Mutations in a minibinder designed against a Patescibacteria toxin-antitoxin protein

Target, a toxin-antitoxin protein from the Patescibacteria group, or possibly one domain of it: MKDFHDWNKKKIEIDGFIEFQHPKEGEIWWCRLGVNIGSEVYGKGKEYTRPVLIINSEGSENCICIPLSSKVKNTKYSCIIKTDDDKLHTALLFQVRSIDKRRLKEKVYDLNKGEYKKVKIVFDKLFKI

Starting binder, 63 residues: HPSPLELLVILAQPAYERIKYEYMKENGIEDEDDDEAMEKIEELFFKEMKYLKKIVREIMASQ

Backbone model:
Amino acid sequence: MKDFHDWNKKKIEIDGFIEFQHPKEGEIWWCRLGVNIGSEVYGKGKEYTRPVLIINSEGSENCICIPLSSKVKNTKYSCIIKTDDDKLHTALLFQVRSIDKRRLKEKVYDLNKGEYKKVKIVFDKLFKI
Amino acid sequence: HPSPLELLVILAQPAYERIKYEYMKENGIEDEDDDEAMEKIEELFFKEMKYLKKIVREIMASQ
Repeated sequence: MKDFHDWNKKKIEIDGFIEFQHPKEGEIWWCRLGVNIGSEVYGKGKEYTRPVLIINSEGSENCICIPLSSKVKNTKYSCIIKTDDDKLHTALLFQVRSIDKRRLKEKVYDLNKGEYKKVKIVFDKLFKI
Repeated sequence: HPSPLELLVILAQPAYERIKYEYMKENGIEDEDDDEAMEKIEELFFKEMKYLKKIVREIMASQ
């Protein structure tokens, strides 16, 4: 059962952070996604975190990120990528988020440039205005 | 002021969740591992993205 009350307490704490993280495109970060409704993507563990790929970081307080799943799934708009630990992940392009940078806990690693370009090509195809 | 991309992402996220929820409920889909269902949801969302892009362009033109 999801603990929405505990997550709400964590959100209040995060909102109180004075300092913002400084992610760069192509970095993978632990992100405090929390618990959400139904099948919406969620964070795990005591801090409700999930790895995310930073796809745009131009905003001073917000960035655009794509959650990663260790469940490998190959649909038309989900990208399978190999991370620096040689494990496969699915970049969940339809779960893209604009988030406050204070949700970012810590950098995990830099995605290989070839793998990042693969994701960016599909992302641009979907989100080009 | 959010960028056009950020605005689109903000609009797209709840639209995707609504489309997924409605499709799964209407069709009795309980498992996101149903690749056929997920492909249909993706097709519906891609169609919705055309509409959302139009909204974003109109908002940007009014600024």

The site combines hydrophobic target residues, including Ile64, Phe94, Phe123, Phe127 and Ile129, with a polar loop carrying Lys71, Lys73, Thr75, Lys76 and Tyr77. The binder presents two helices and their connecting loop. Every structure and outcome here is a computed prediction, not an experimental result. Each round mutates the incumbent, the best binder so far.

Following proline 4 to valine, tyrosine 16 to phenylalanine, glutamate 39 to leucine and glutamate 42 to lysine, the binder is predicted to bind more weakly. In the second helix, Lys42 still lies against target Tyr77 and Phe94 but loses the hydrogen bond to Thr75. Removing two acids near target Lys76 and adding a positive charge may be unfavorable. The starting binder stays.

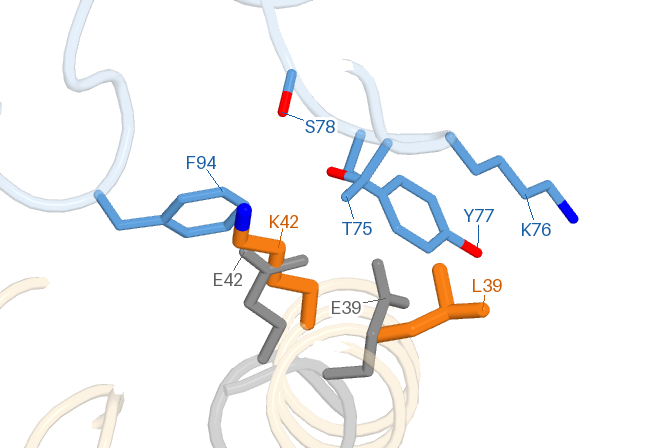
Glutamate 42 to lysine and glutamate 39 to leucine near target Thr75, Lys76 and Tyr77, with old side chains gray, new ones orange and target residues blue. Here and below, any dashes link polar atoms that lie close in one sampled model; the text follows the consensus of the predictions, so the two can differ.

With proline 4 to asparagine, glutamate 6 to arginine, leucine 8 to isoleucine and glutamate 42 to threonine, predicted binding comes out far weaker. The original glutamates hydrogen-bond to target Ser98 and Thr75, while Leu8 covers target Phe127 and Ile129. The variant cannot be placed reliably, so its contacts offer no explanation.

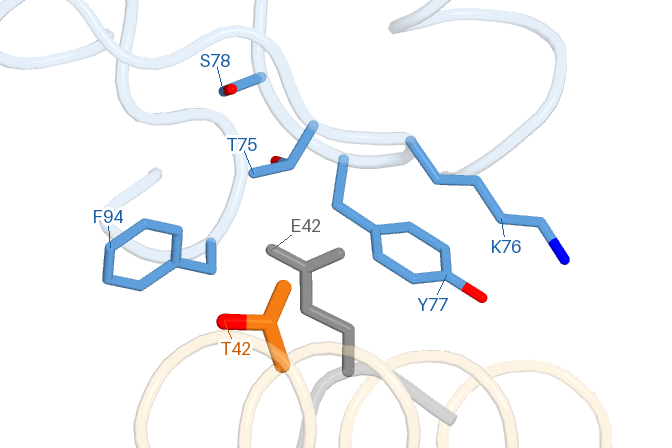
Glutamate 42 to threonine beside target Thr75, Tyr77 and Phe94.

If glutamate 32 to proline and aspartate 33 to glutamate are engineered into the loop, the target is expected to find the binder a tighter partner. Pro32 rests against target Ser39 in place of a hydrogen bond. Glu33 keeps the salt bridge to target Lys71 and takes over the backbone hydrogen bond to Lys73, which also gains a salt bridge from binder Asp35. Proline may stiffen the loop while the longer acid suits these lysines. This pair is carried forward.

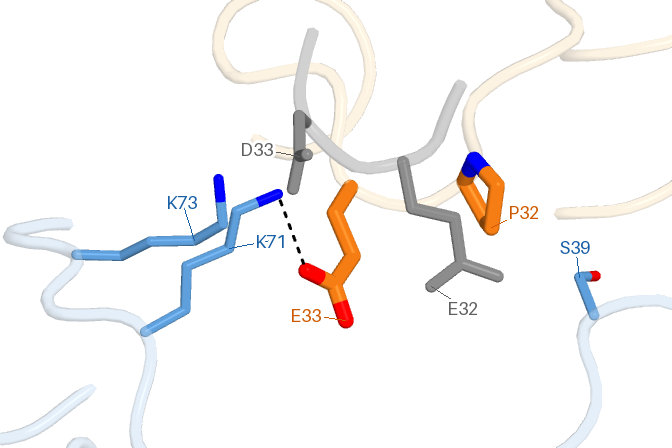
Aspartate 33 to glutamate and glutamate 32 to proline near target Ser39, Lys71 and Lys73, with the old binder laid onto the new pose.

As far as predicted binding goes, leucine 8 to phenylalanine with valine 56 to tyrosine is detrimental. Both rings meet the same partners as before, target Phe127 and Ile129 for position 8 and Ile129 for position 56, while binder Val9 loses touch with target Ile64 and Ser98. The added bulk may displace the first helix.

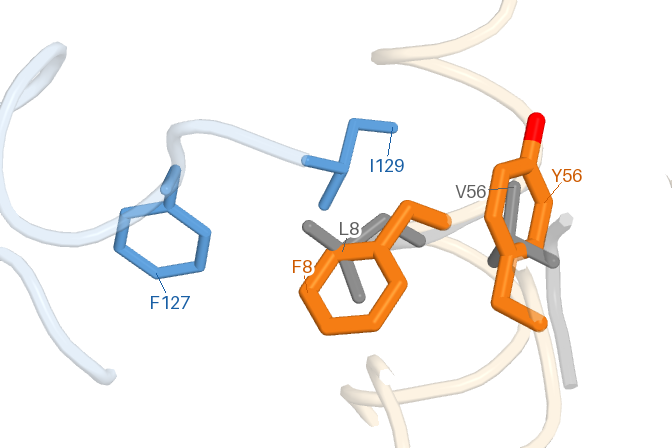
Leucine 8 to phenylalanine and valine 56 to tyrosine at target Phe127 and Ile129.

Should leucine 5 to isoleucine, glutamate 42 to threonine and arginine 57 to glutamine be adopted, the target is expected to be held far more weakly. In the first helix, Ile5 keeps target Ile64 and Phe123 and adds Phe127. Thr42 no longer reaches target Thr75, and Gln57 stays against target Ile129. These modest changes do not readily explain so large a drop, although branching close to the backbone, as in isoleucine, can alter how a helix sits.

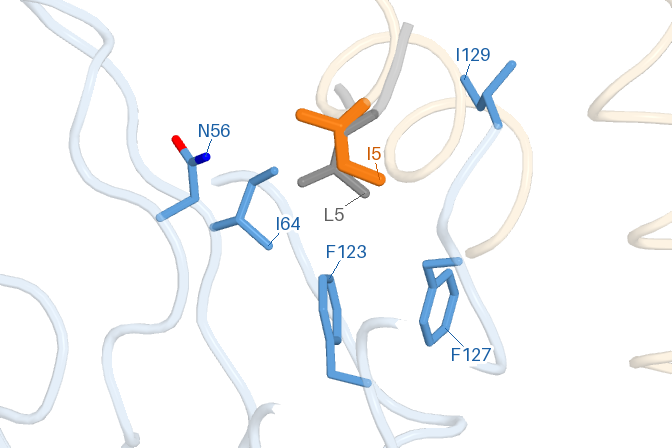
Leucine 5 to isoleucine among target Ile64, Phe123 and Phe127.

Following lysine 20 to glutamate, lysine 53 to methionine and valine 56 to alanine, modelled binding is weaker. Met53 still meets target Phe127 but lacks the amine that hydrogen-bonds to the backbone of Leu126 and Lys128. Ala56 falls short of target Ile129, and Glu20 loses the bond to the backbone of target Ser39. Any of these losses could contribute.

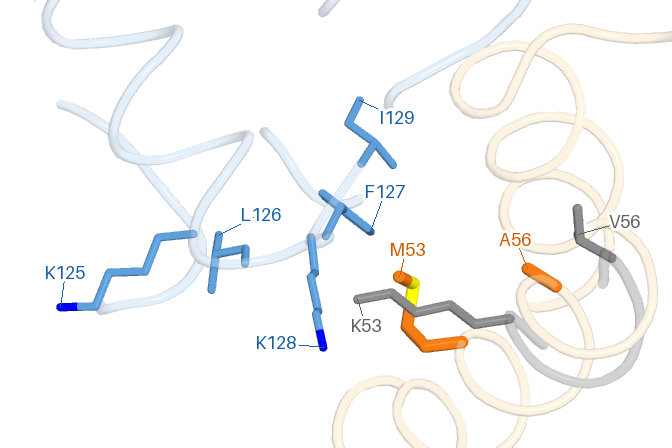
Lysine 53 to methionine and valine 56 to alanine along target Leu126 to Ile129.

With aspartate 31 to glutamate, glutamate 43 to methionine, lysine 53 to tyrosine and arginine 57 to tyrosine, computed binding comes out far weaker than for the incumbent. No dependable pose emerges. Positions 31 and 43 have little contact to lose, so suspicion falls on the rings that replace flexible Lys53 and Arg57 along the target's C-terminal tail.

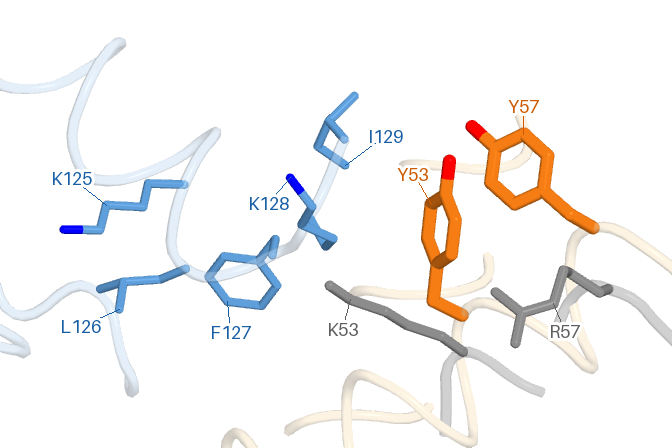
Lysine 53 to tyrosine and arginine 57 to tyrosine near target Phe127, Lys128 and Ile129.

If aspartate 31 to arginine and glutamate 42 to valine are introduced, the target is predicted to find an essentially unchanged partner. Loop position 31 remains out of steady contact. Val42 gives up target Thr75 but retains Tyr77 and Phe94, suggesting that the glutamate's hydrogen bond is dispensable and cannot alone explain the earlier losses. The incumbent is retained.

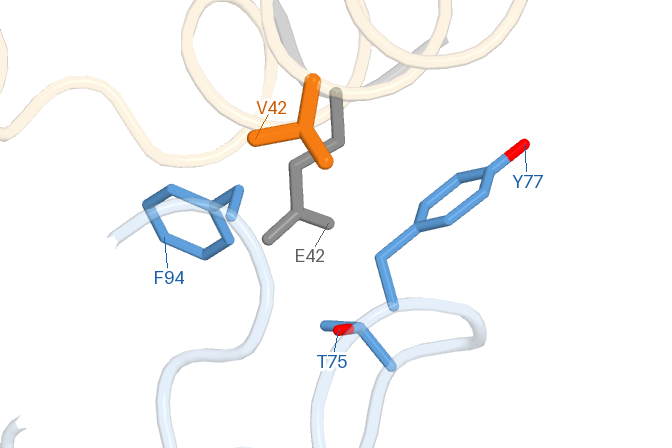
Glutamate 42 to valine beside target Thr75, Tyr77 and Phe94.

For predicted binding, the combination of isoleucine 10 to arginine, proline 32 to alanine, phenylalanine 45 to tyrosine and arginine 57 to isoleucine is detrimental. Ala32 only grazes target Ser39, and Arg10 remains peripheral. Tyr45 keeps target Phe94, but binder Phe46 and Met49 lose it. A looser loop or disturbed packing around that ring could be responsible.

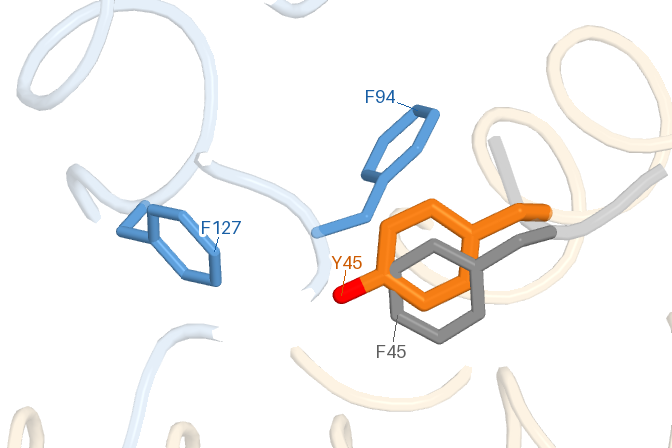
Phenylalanine 45 to tyrosine near target Phe94 and Phe127.

Should leucine 5 to tyrosine, lysine 20 to arginine and glutamate 33 to lysine be adopted, the modelled hold on the target becomes far weaker. The binder's position is uncertain, so only the old contacts offer clues. Lys33 puts a positive charge where an acid paired with target Lys71, and Tyr5 brings a large polar ring to the hydrophobic spot at target Ile64 and Phe123.

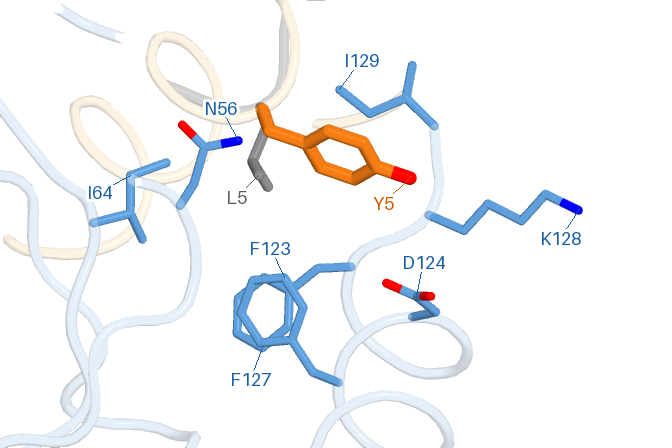
Leucine 5 to tyrosine near target Ile64, Phe123 and Phe127.

Following valine 9 to tyrosine, glutamine 13 to valine, tyrosine 16 to arginine and glutamate 43 to arginine, the binder is predicted to bind far more weakly. No convincing complex forms. Val9 sits against target Ile64 and the stretch from Val96 to Ser98, where tyrosine may not fit. The variant also replaces the ring at position 16 that meets target Phe94 and Gln95.

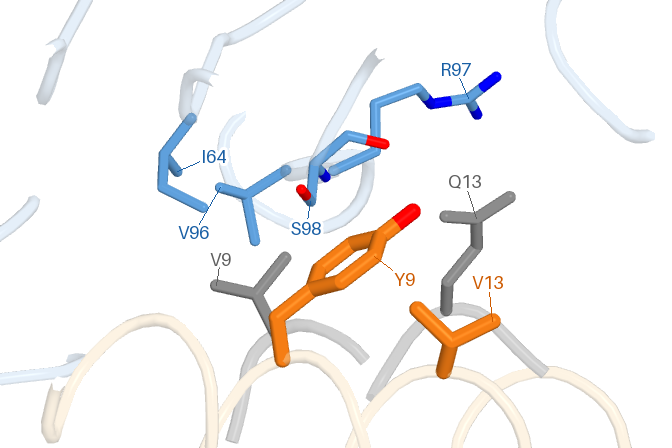
Valine 9 to tyrosine and glutamine 13 to valine against target Ile64, Val96, Arg97 and Ser98.

With leucine 5 to phenylalanine, glutamate 42 to leucine and phenylalanine 46 to asparagine, predicted binding comes out far below the incumbent's. Phe5 retains target Ile64 and Phe123, and Leu42 loses the hydrogen bond to target Thr75 while staying beside it. Asn46 hydrogen-bonds to target Tyr77 but gives up Phe94 and Leu126. Lost coverage of Phe94 and a poorer fit at position 5 are both plausible causes.

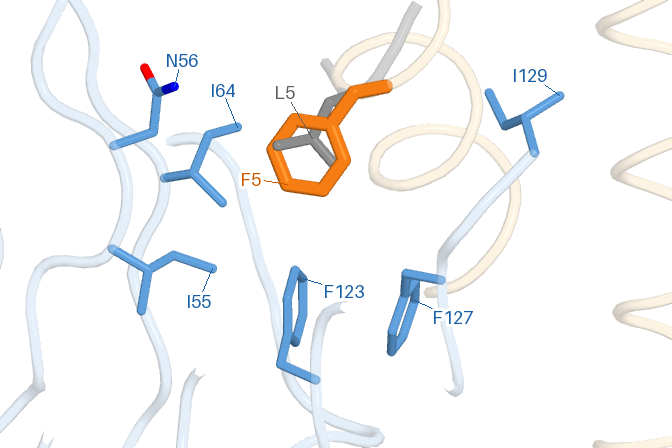
Leucine 5 to phenylalanine among target Ile64, Phe123 and Phe127.

If glutamine 13 to histidine, aspartate 35 to alanine, methionine 38 to leucine and phenylalanine 45 to leucine are built in, the target is expected to find a looser partner. His13 only brushes target Arg97, and Leu45 keeps target Phe94. Ala35 loses the salt bridge to target Lys73, and Leu38 leaves that lysine too, which may weaken the grip on the basic loop.

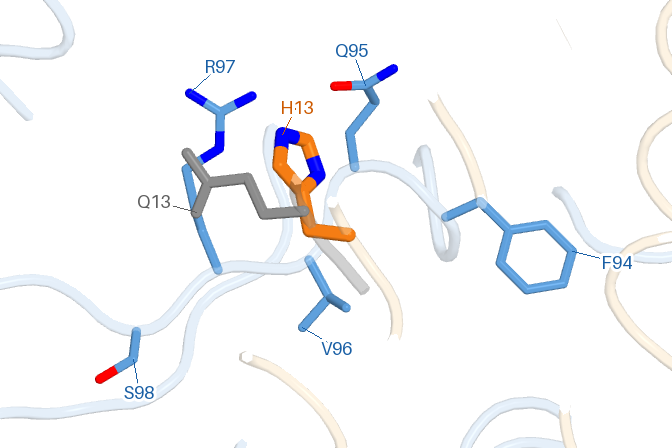
Glutamine 13 to histidine beside target Phe94 to Ser98.

As far as modelled binding goes, leucine 5 to serine with aspartate 34 to isoleucine is strongly detrimental. Loop position 34 only skims target Lys73 in either form, whereas small, polar Ser5 abandons target Ile64 and Phe123. The vacated hydrophobic contact is the likelier cause.

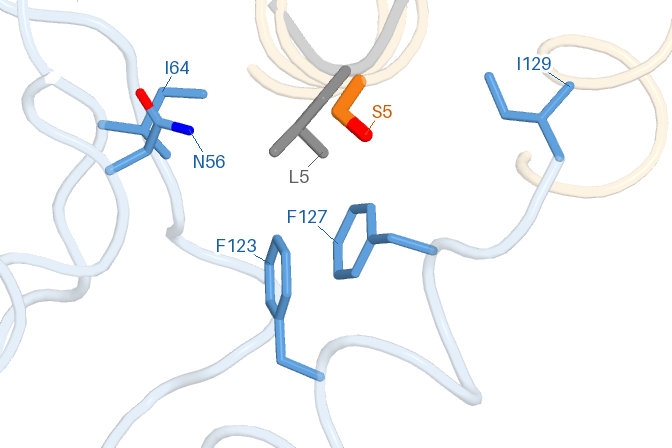
Leucine 5 to serine near target Ile64, Phe123 and Ile129.

Should proline 4 to alanine, glutamine 13 to histidine, lysine 20 to glutamine and lysine 50 to proline be adopted, the target is predicted to be held more tightly. Gln20 preserves the hydrogen bond to the backbone of target Ser39, and His13 now rests against target Arg97. Ala4 is marginal and Pro50 makes no lasting contact. Binder Tyr16 gains a hydrogen bond to target Gln95, but other bonds are lost, so the contacts do not clearly explain the gain. All four mutations are carried forward.

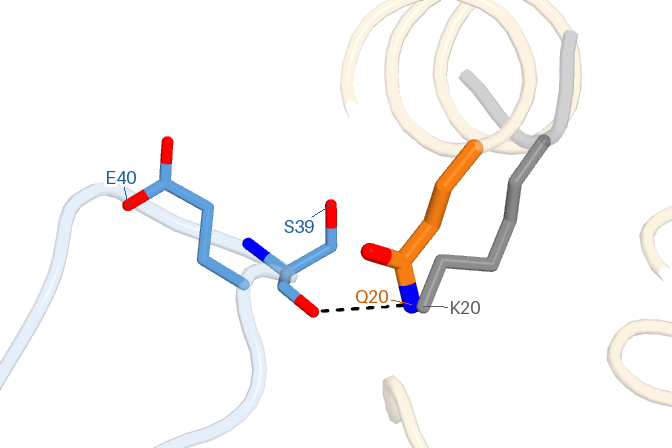
Lysine 20 to glutamine beside target Ser39 and Glu40.

Following leucine 5 to methionine, leucine 8 to isoleucine, aspartate 35 to glutamate and glutamate 36 to valine, computed binding is far weaker than for the new incumbent. The pose is unreliable. Although the leucine replacements stay hydrophobic, they reshape the surface that meets target Ile64, Phe123, Phe127 and Ile129, where shape may matter. Lengthening Asp35, here paired with target Lys71, could also contribute.

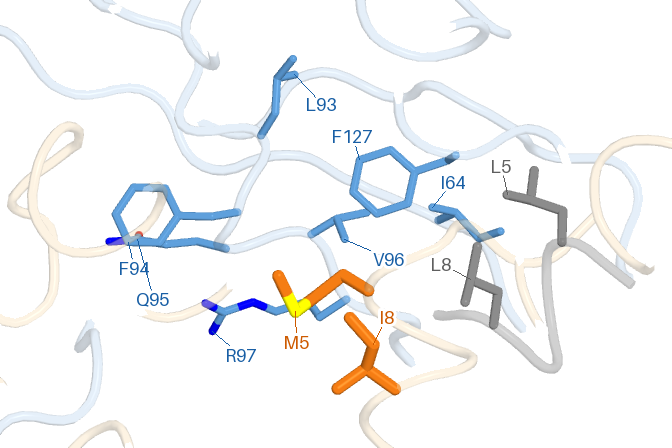
Leucine 5 to methionine and leucine 8 to isoleucine near target Ile64 and Phe127, with the variant laid onto the earlier design's pose.

With glutamate 36 to isoleucine and phenylalanine 46 to valine, predicted binding comes out weaker. Position 36 stays clear of the target. Phe46 spans target Tyr77, Leu93, Phe94, Leu126 and Phe127, whereas Val46 reaches only Tyr77 and Phe94. A small branched side chain may fill this space poorly.

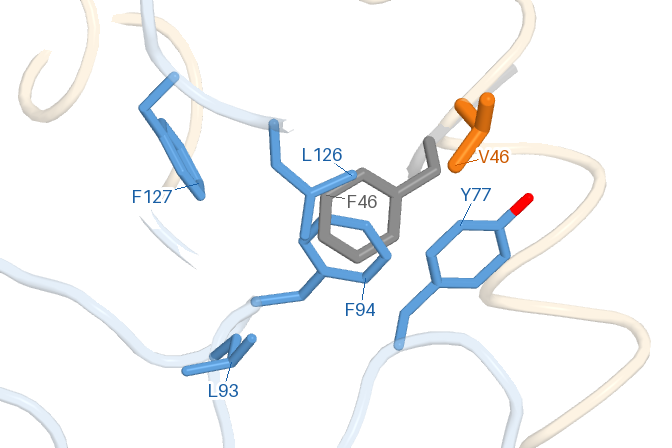
Phenylalanine 46 to valine among target Tyr77, Leu93, Phe94, Leu126 and Phe127.

If methionine 38 to leucine, phenylalanine 45 to methionine and phenylalanine 46 to histidine are engineered in, the target is expected to find a tighter partner. Leu38 trades target Leu92 for Lys73 and Thr75, and Met45 keeps target Phe94 while releasing Phe127. His46 meets the same target residues as Val46, so reach alone cannot explain the outcomes, though a flat ring may suit Tyr77 and Phe94 better. Binder Glu33 also regains its bonds to target Lys71 and Lys73. The three are carried forward, with no single one isolated as the cause.

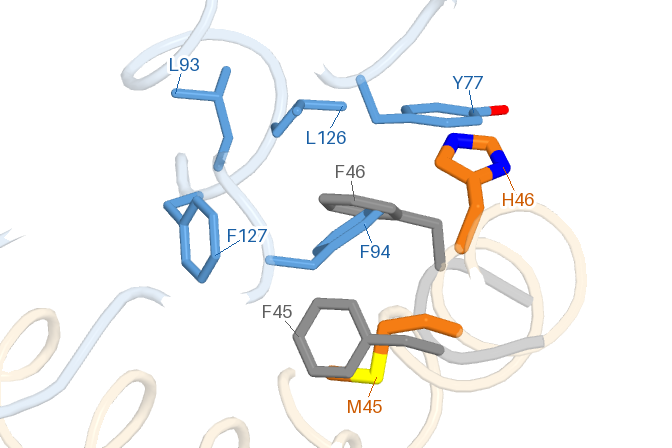
Phenylalanine 46 to histidine and phenylalanine 45 to methionine near target Tyr77, Phe94 and Phe127.

This last variant is the best overall, with a confidently modelled interface and far stronger predicted binding than the start. Its sequence is: HPSALELLVILAHPAYERIQYEYMKENGIEDPEDDEALEKIEELMHKEMPYLKKIVREIMASQ

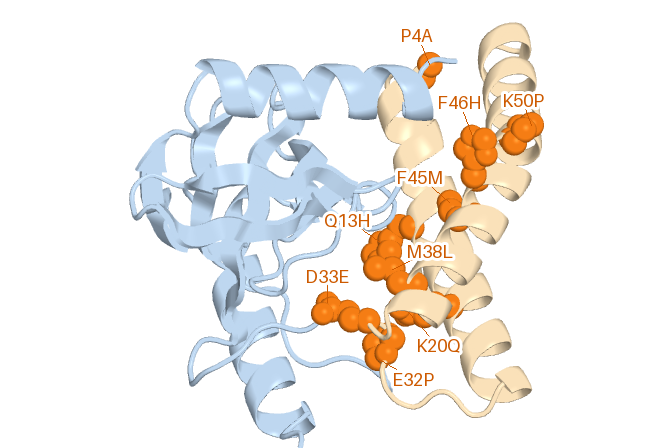
The final complex, with the target pale blue, the binder pale orange and side chains that differ from the start as orange spheres.

The predictions favor a first helix with Leu5 against target Ile64 and Phe123, Leu8 against Phe127 and Ile129, and compact Val9 against Ile64 and Val96. Every variant that alters these positions fares worse, by a large margin whenever Leu5 is replaced, although other mutations always come along. In the loop region, they favor Pro32 against target Ser39 and acids at 33 and 35 facing target Lys71 and Lys73.

On the second helix, the favored arrangement has methionines at 45 and 49 and a ring at 46, histidine in the best design, around target Phe94, with the ring also meeting Tyr77. Position 42 accepts glutamate or, in one pairing, valine. Lys53 supplies hydrogen bonds to the backbone of the target's tail, while Val56 and Arg57 cover Ile129. The predictions argue against aromatic bulk at binder positions 5, 8, 9, 53 and 56, small replacements at 5 and 46, and positive charge at 33 and 42 facing the target's lysine-rich loop.